Researcher: A phenylalanine on a target helix sits among several hydrophobic side chains of our starting nanobody. The target is a putative phage-related DNA-binding protein from Burkholderia latens.

Target sequence: MHKHVATLPLNGISRWSQIAPFVGVSRETWRKRYLEGRAPQPIQLTQRCTVWRNEEVHRWLADPLGYRA

Starting nanobody: QVQLVESGGGSVQPGESLRLSCQASGRYSSGMTMAWYRQAPGKQRELVARISPSGRTEYGDSAWGRFTISRDNTRNTVYLQMTSLNVEDTAVYYCNGIVVDYSGPPELVMYWGRGTQVTVSS

Modelled complex:
């Protein structure tokens, strides 16, 4: 029996590699959407570390077309 | 704990229609965001359509007005109605679900079905 399960804490922050399975669109599409305010805004923790709030990813998943930052 | 079972795949000719079904079962499955993805040979898996528990929908670029996702919450089933099929739609179609698991600290949990083959050929 093959079981393919990914998880993401509902609270906290996550990097692109952690949220990508859940959002389902390409990284470029995700960037276009957050630049337009239609996806969660990135948070730059350091020059090399970009993250997103897990709560906002959840909110986006509930209504991707209606989501506004 | 969630199981997703796809059905409705098959072989059709260009221009024809096909309806895929995905029945969900298991803990918390009635509140899932559900989606259809597809993967053609040699290509990356891509989103086709997504539907929230409340019925709000999103469509990937490949659907482009030809596909409709819907759900029947009484049967815990999501559907993909595909019309005007062409050879580029040939792929394995996967059901996907995202649920919040409250058994410990809350977390999003993603589940996949095993897929159903759709083949469009003349």
């Amino acid at each position: 029996m093959h079981k393919h399960v990914a998880t993401l804490p509902l609270n906290g922050i996550s990097r692109w590699s952690q949220i990508a399975p859940f959002v389902g669109v390409s990284r470029e599409t995700w960037r276009k959407r957050y630049l337009e305010g239609r996806a969660p805004q990135p948070i730059q923790l350091t020059q090399r570390c970009t993250v997103w709030r897990n709560e906002e990813v959840h909110r986006w998943l509930a209504d991707p077309l209606g989501y506004r930052a | 704990q969630v199981q997703l079972v796809e059905s409705g795949g098959g072989s059709v000719q260009p221009g024809e229609s096909l309806r895929l079904s995905c029945q969900a079962s298991g803990r918390y499955s009635s509140g899932m965001t559900m989606a259809w993805y597809r993967q053609a040979p040699g290509k990356q898996r891509e989103l086709v359509a997504r539907i929230s528990p409340s019925g709000r929908t999103e469509y990937g670029d490949s659907a482009w007005g030809r596909f409709t996702i819907s759900r029947d919450n009484t049967r815990n089933t999501v559907y993909l109605q595909m019309t005007s099929l062409n050879v580029e739609d040939t792929a394995v179609y996967y059901c996907n679900g995202i649920v919040v698991d409250y058994s410990g600290p809350p977390e999003l949990v993603m589940y996949w079905g095993r897929g159903t083959q759709v083949t469009v050929s003349s």

Numbering is sequential along each chain, without an antibody scheme. How do they meet?

Modeller: Every structure and binding effect here is inferred by computation, not observed. That phenylalanine is target F22, contacted by I98, L108 and M110 of the binder's CDR3. This loop also pairs backbone to backbone with target A6, L8 and L10. In CDR2, R50 hydrogen-bonds to the backbone of target V23, while R56 and E58 form salt bridges with target D63 and R33. Each round edits the template, the best design so far, and edits carry forward only if they improve on it.

Researcher: What does E to Y at position 107 do?

Modeller: Predicted binding is reduced. Binder E107 rests against target T7, and with tyrosine there is no reliable pose. An aromatic ring may fit poorly beside the paired strands.

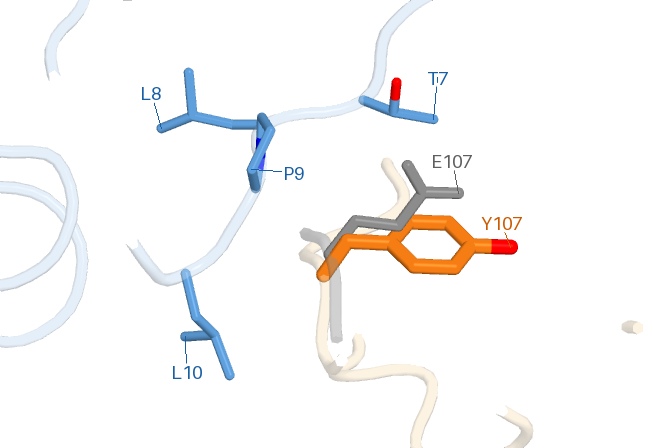
E to Y at position 107 near target T7, L8, P9 and L10, with the old side chain gray, the new one orange and target residues blue. In every panel, a dashed line is a polar contact in that particular model; a bond that most other predictions lack is treated as absent in the text.

Researcher: And L to M at position 108?

Modeller: Computed binding goes up sharply, making this the template. Methionine keeps the backbone bond to target L8 and the packing against L8, F22 and H58. It gives up target L10, which binder V100 now contacts. Its flexible, unbranched chain may let the neighbouring side chains settle better.

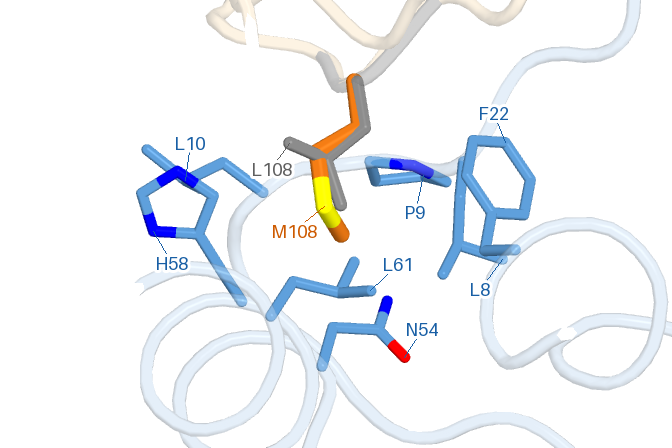
L to M at position 108, with target L8, L10, F22 and H58.

Researcher: What about R to W at position 56, E to L at position 58 and M to W at position 110?

Modeller: The modelled interface deteriorates greatly, and no dependable pose remains. The edits remove the charges that pair with target D63 and R33, and put a bulky ring where methionine meets target A6, P21 and F22. Any of these could be responsible.

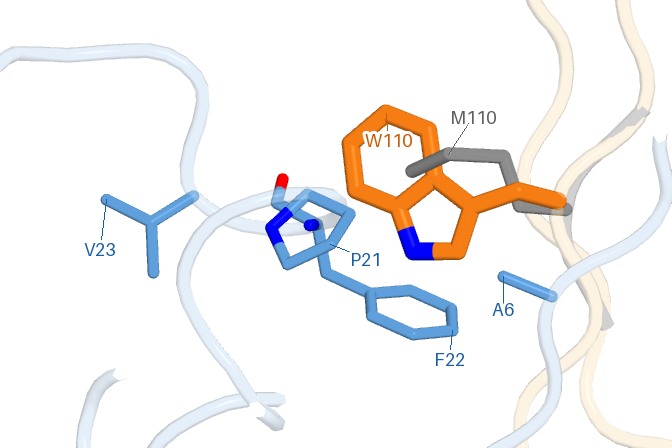
M to W at position 110, laid onto the template's pose, with target A6, P21, F22 and V23.

Researcher: How does R to K at position 50 fare?

Modeller: Predicted binding is strongly reduced. In the template, R50 hydrogen-bonds to the backbone of target F22 and V23 and lies against L61; the lysine variant cannot be placed with confidence. Charge alone seems insufficient. Arginine's longer reach and forked tip probably let it bridge neighbouring carbonyls.

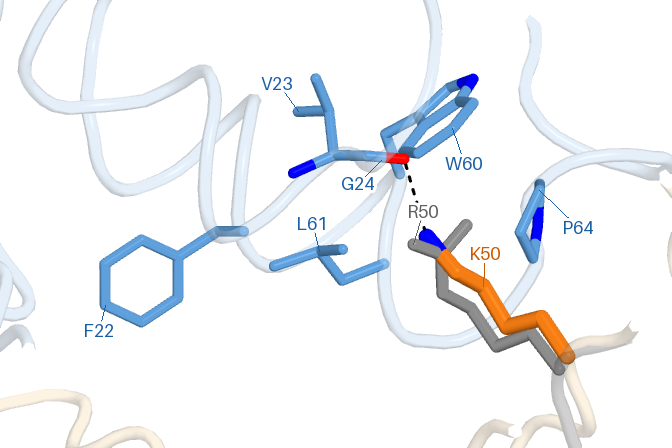
R to K at position 50, with target F22, V23, W60 and L61.

Researcher: Take T to N at position 33, with M to L at position 110.

Modeller: The modelled interface improves, and both edits enter the template. In CDR1, threonine only grazes target L61, whereas asparagine's amide hydrogen-bonds to its backbone. Leucine preserves methionine's backbone bond to target A6 and its packing on A6, P21 and F22. Binder R50 also gains contact with target W60. This round cannot divide the credit.

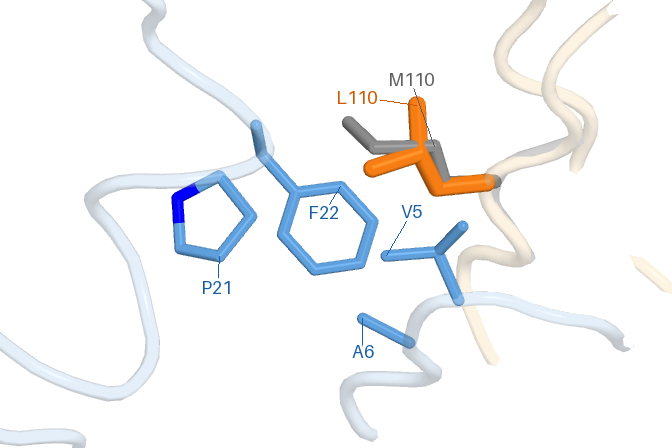
M to L at position 110, with target V5, A6, P21 and F22.

Researcher: Next come S to L at position 52, E to Y at position 58 and V to T at position 100.

Modeller: Computed binding goes down a long way. Leucine cannot make serine's hydrogen bond to the backbone of target A62, and touches P64 instead. Tyrosine stays against target P64 and L65 but loses the R33 salt bridge. Threonine, more polar than valine, lets go of target L10 and H58. Binder N33 and R50 also lose their bonds to target L61 and V23. Although binder M108 gains target L61, the damage looks widespread.

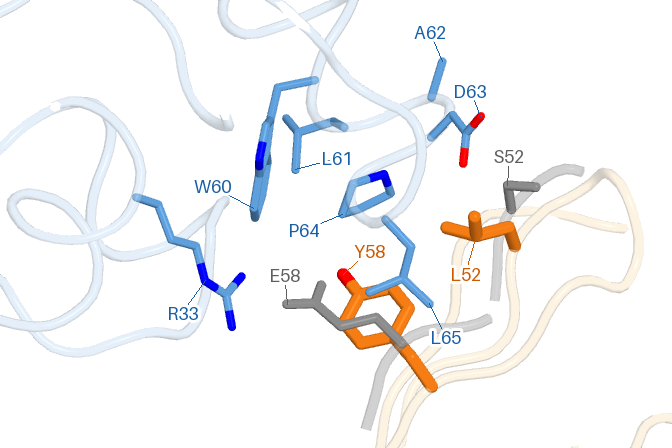
E to Y at position 58 and S to L at position 52, with target R33, A62, P64 and L65.

Researcher: What follows from R to G at position 50 and Y to F at position 111?

Modeller: Predicted binding is heavily reduced, with no trustworthy pose. Glycine has no side chain to reach the backbone of target F22 and V23, while binder Y111 only brushes target H4. Given the lysine result, I suspect position 50, though it is not isolated here.

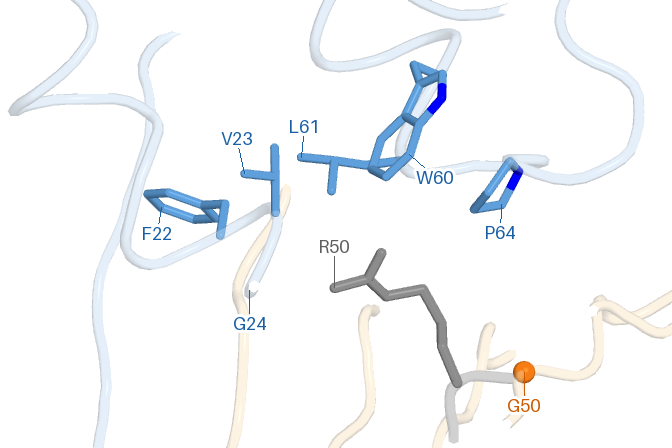
R to G at position 50, with target F22, V23, W60 and L61.

Researcher: Consider Y to R at position 102, E to S at position 107 and M to L at position 108.

Modeller: The modelled interface deteriorates. Arginine loses tyrosine's faint contact with target L10, and serine trades packing on T7 for glancing contacts with L8, P9 and L10. Leucine keeps target L8, F22 and H58 but lacks the L10 contact methionine makes in this template. Binder V100 also leaves target L10, and binder E58 leaves P64. Thinner coverage of L10 is a plausible cause.

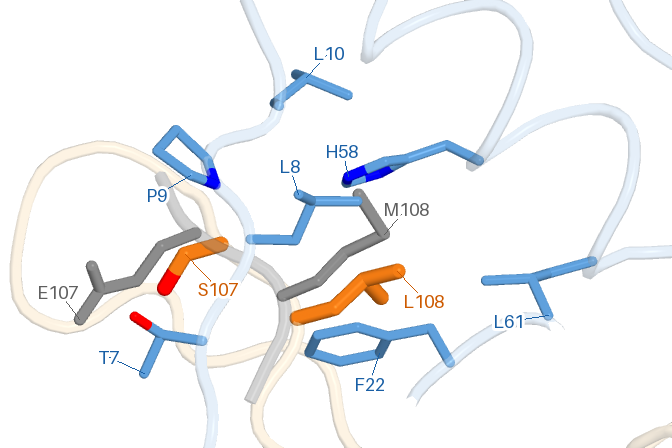
M to L at position 108 and E to S at position 107, with target T7, L8, L10, F22 and H58.

Researcher: And just E to S at position 107 with M to L at position 108?

Modeller: Computed binding goes down steeply. Serine again only skims the target strand, and binder residues 100 and 108 both lose target L10. The contacts do not explain why the drop is larger without the edit at 102.

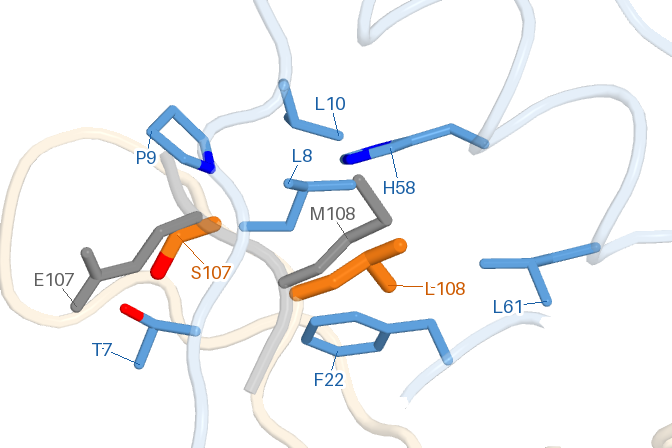
M to L at position 108 and E to S at position 107, with target T7, L8, P9, L10 and F22.

Researcher: What of R to L at position 50 and Y to T at position 111?

Modeller: Predicted binding is greatly reduced, and the pose becomes uncertain. Leucine's side chain cannot donate arginine's hydrogen bonds to target F22 and V23. That fits the other replacements at 50, although losing the ring near target H4 may contribute.

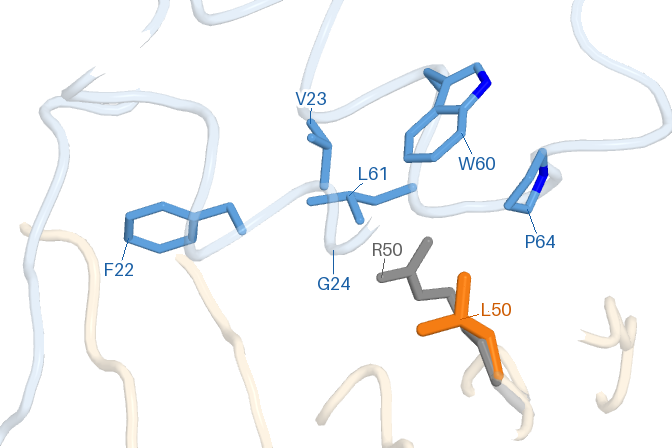
R to L at position 50, laid onto the template's pose, with target F22, V23, W60 and L61.

Researcher: How about M to L at position 108 alone?

Modeller: The modelled interface deteriorates markedly. Leucine gains target L61 but loses L10, and binder V100 detaches from target L10 and H58. This isolates the preference for methionine, and suggests that leucine's branch disturbs the neighbouring packing.

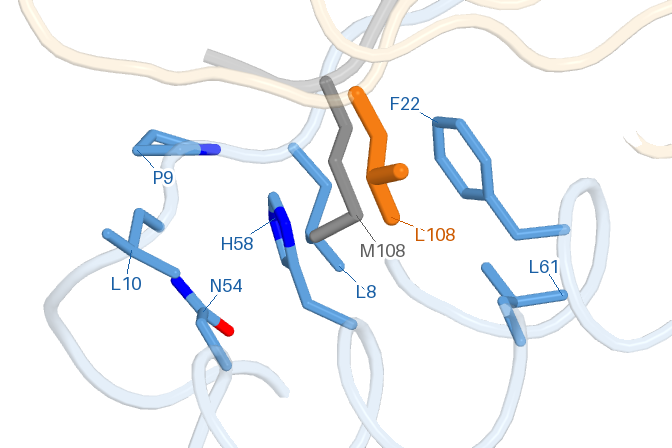
M to L at position 108, with target L8, L10, F22, H58 and L61.

Researcher: Now S to T at position 52, E to D at position 58 and E to S at position 107.

Modeller: Predicted binding is improved, so all three join the template. Threonine stays against target A62 without serine's hydrogen bond. The shorter aspartate retains the salt bridge to target R33 and the packing on P64 and L65. Serine again gives up target T7 for light contacts nearby. Framework L47 gains target G24, while binder R50 loses W60. These contacts do not clearly explain the gain, and no single edit can claim it.

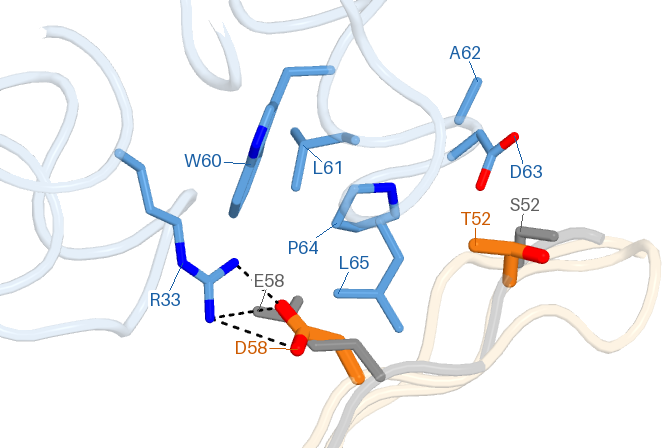
E to D at position 58 and S to T at position 52, with target R33, A62, P64 and L65.

Researcher: What happens with M to K at position 108, L to I at position 110 and Y to R at position 111?

Modeller: Computed binding goes down drastically, leaving no credible pose. Lysine brings charge to the largely hydrophobic patch of target L8, F22 and H58. Isoleucine moves a branch close to the backbone that pairs with target A6, and arginine replaces a ring resting on V5. Their effects cannot be separated.

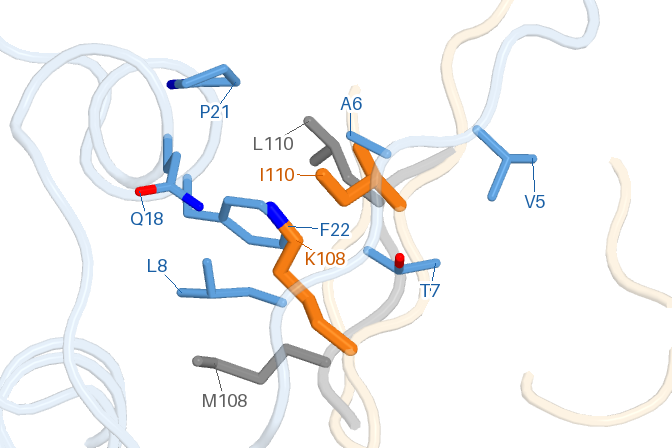
M to K at position 108 and L to I at position 110, laid onto the template's pose, with target A6, L8, P21 and F22.

Researcher: And L to M at position 110?

Modeller: Predicted binding is reduced. Both residues bond to the backbone of target A6 and pack against A6, P21 and F22, so the contacts offer no explanation. Leucine may simply fit more snugly. The result suggests it contributed when it arrived alongside binder N33.

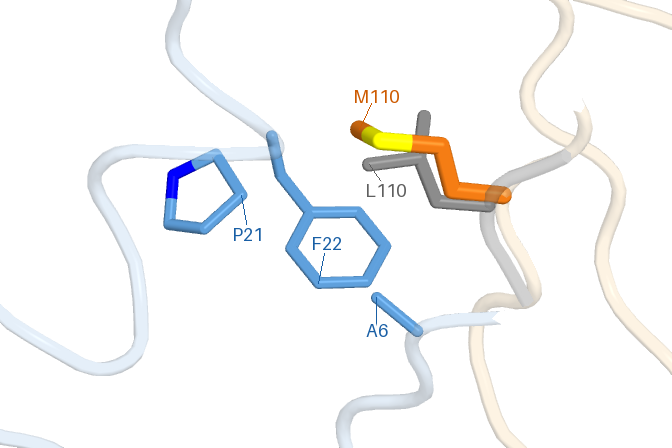
L to M at position 110, with target A6, P21 and F22.

Researcher: What about Y to T at position 59 and M to Y at position 108?

Modeller: The modelled interface deteriorates badly. Position 59 stays marginal, grazing target R33 and now V25. Tyrosine at 108 keeps methionine's contacts, adds target L10 and L61, and hydrogen-bonds to H58. Binder D61 also bonds to target S26. However, binder R50 loses target L61 and binder V100 loses H58. The ring may crowd its neighbours, though the edit at 59 could matter too. Extra contacts need not mean better predicted binding.

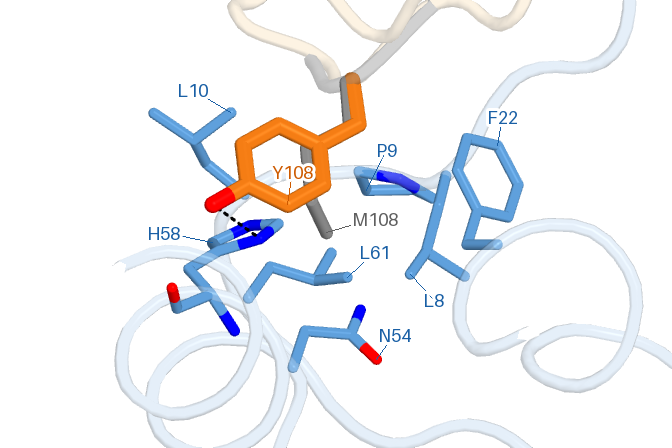
M to Y at position 108, with target L8, L10, F22, H58 and L61.

Researcher: And L to Y at position 110?

Modeller: Computed binding goes down severely, with no convincing pose. The space leucine fills against target A6, P21 and F22 is probably too tight for tyrosine, consistent with the round that includes tryptophan there.

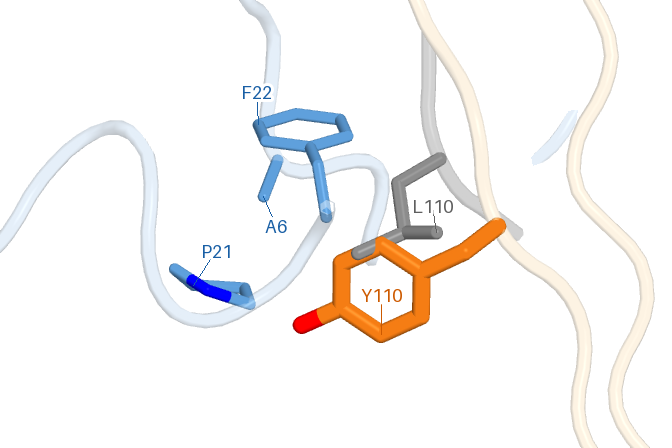
L to Y at position 110, with target A6, P21 and F22.

Researcher: Which design is best overall?

Modeller: The template carrying N33, T52, D58, S107, M108 and L110. Its predicted binding is greatly improved over the start, and its modelled interface is confident.

Final nanobody: QVQLVESGGGSVQPGESLRLSCQASGRYSSGMNMAWYRQAPGKQRELVARITPSGRTDYGDSAWGRFTISRDNTRNTVYLQMTSLNVEDTAVYYCNGIVVDYSGPPSMVLYWGRGTQVTVSS

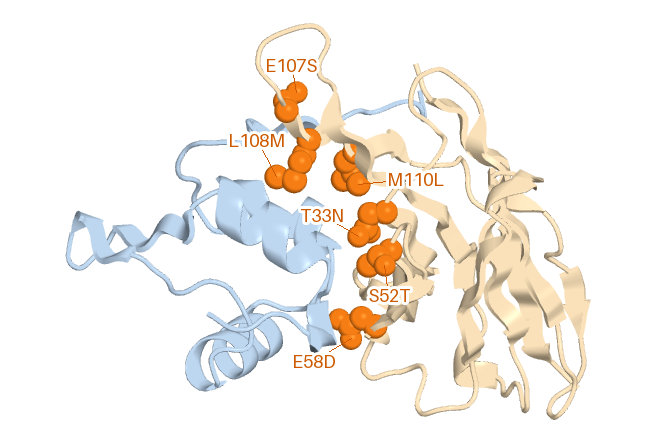
The whole final complex, with the target pale blue, the binder pale orange and side chains that differ from the start as orange spheres.

Researcher: So what does this target want from a binder?

Modeller: The predictions favor a CDR3 that pairs with the backbone of target A6, L8 and L10 and surrounds F22 with hydrophobic side chains: I98, flexible methionine at 108 and leucine at 110, with V100 covering target L10 and H58. They favor arginine at 50 for the backbone of target F22 and V23. With less certainty, since these change only in groups, they favor an acid at 58 facing target R33, asparagine at 33 for the L61 backbone and a small residue at 52 against A62. They argue against replacing R50, against leucine at 108 and against tyrosine at 107 or 110, and more tentatively against charge or an aromatic ring at 108.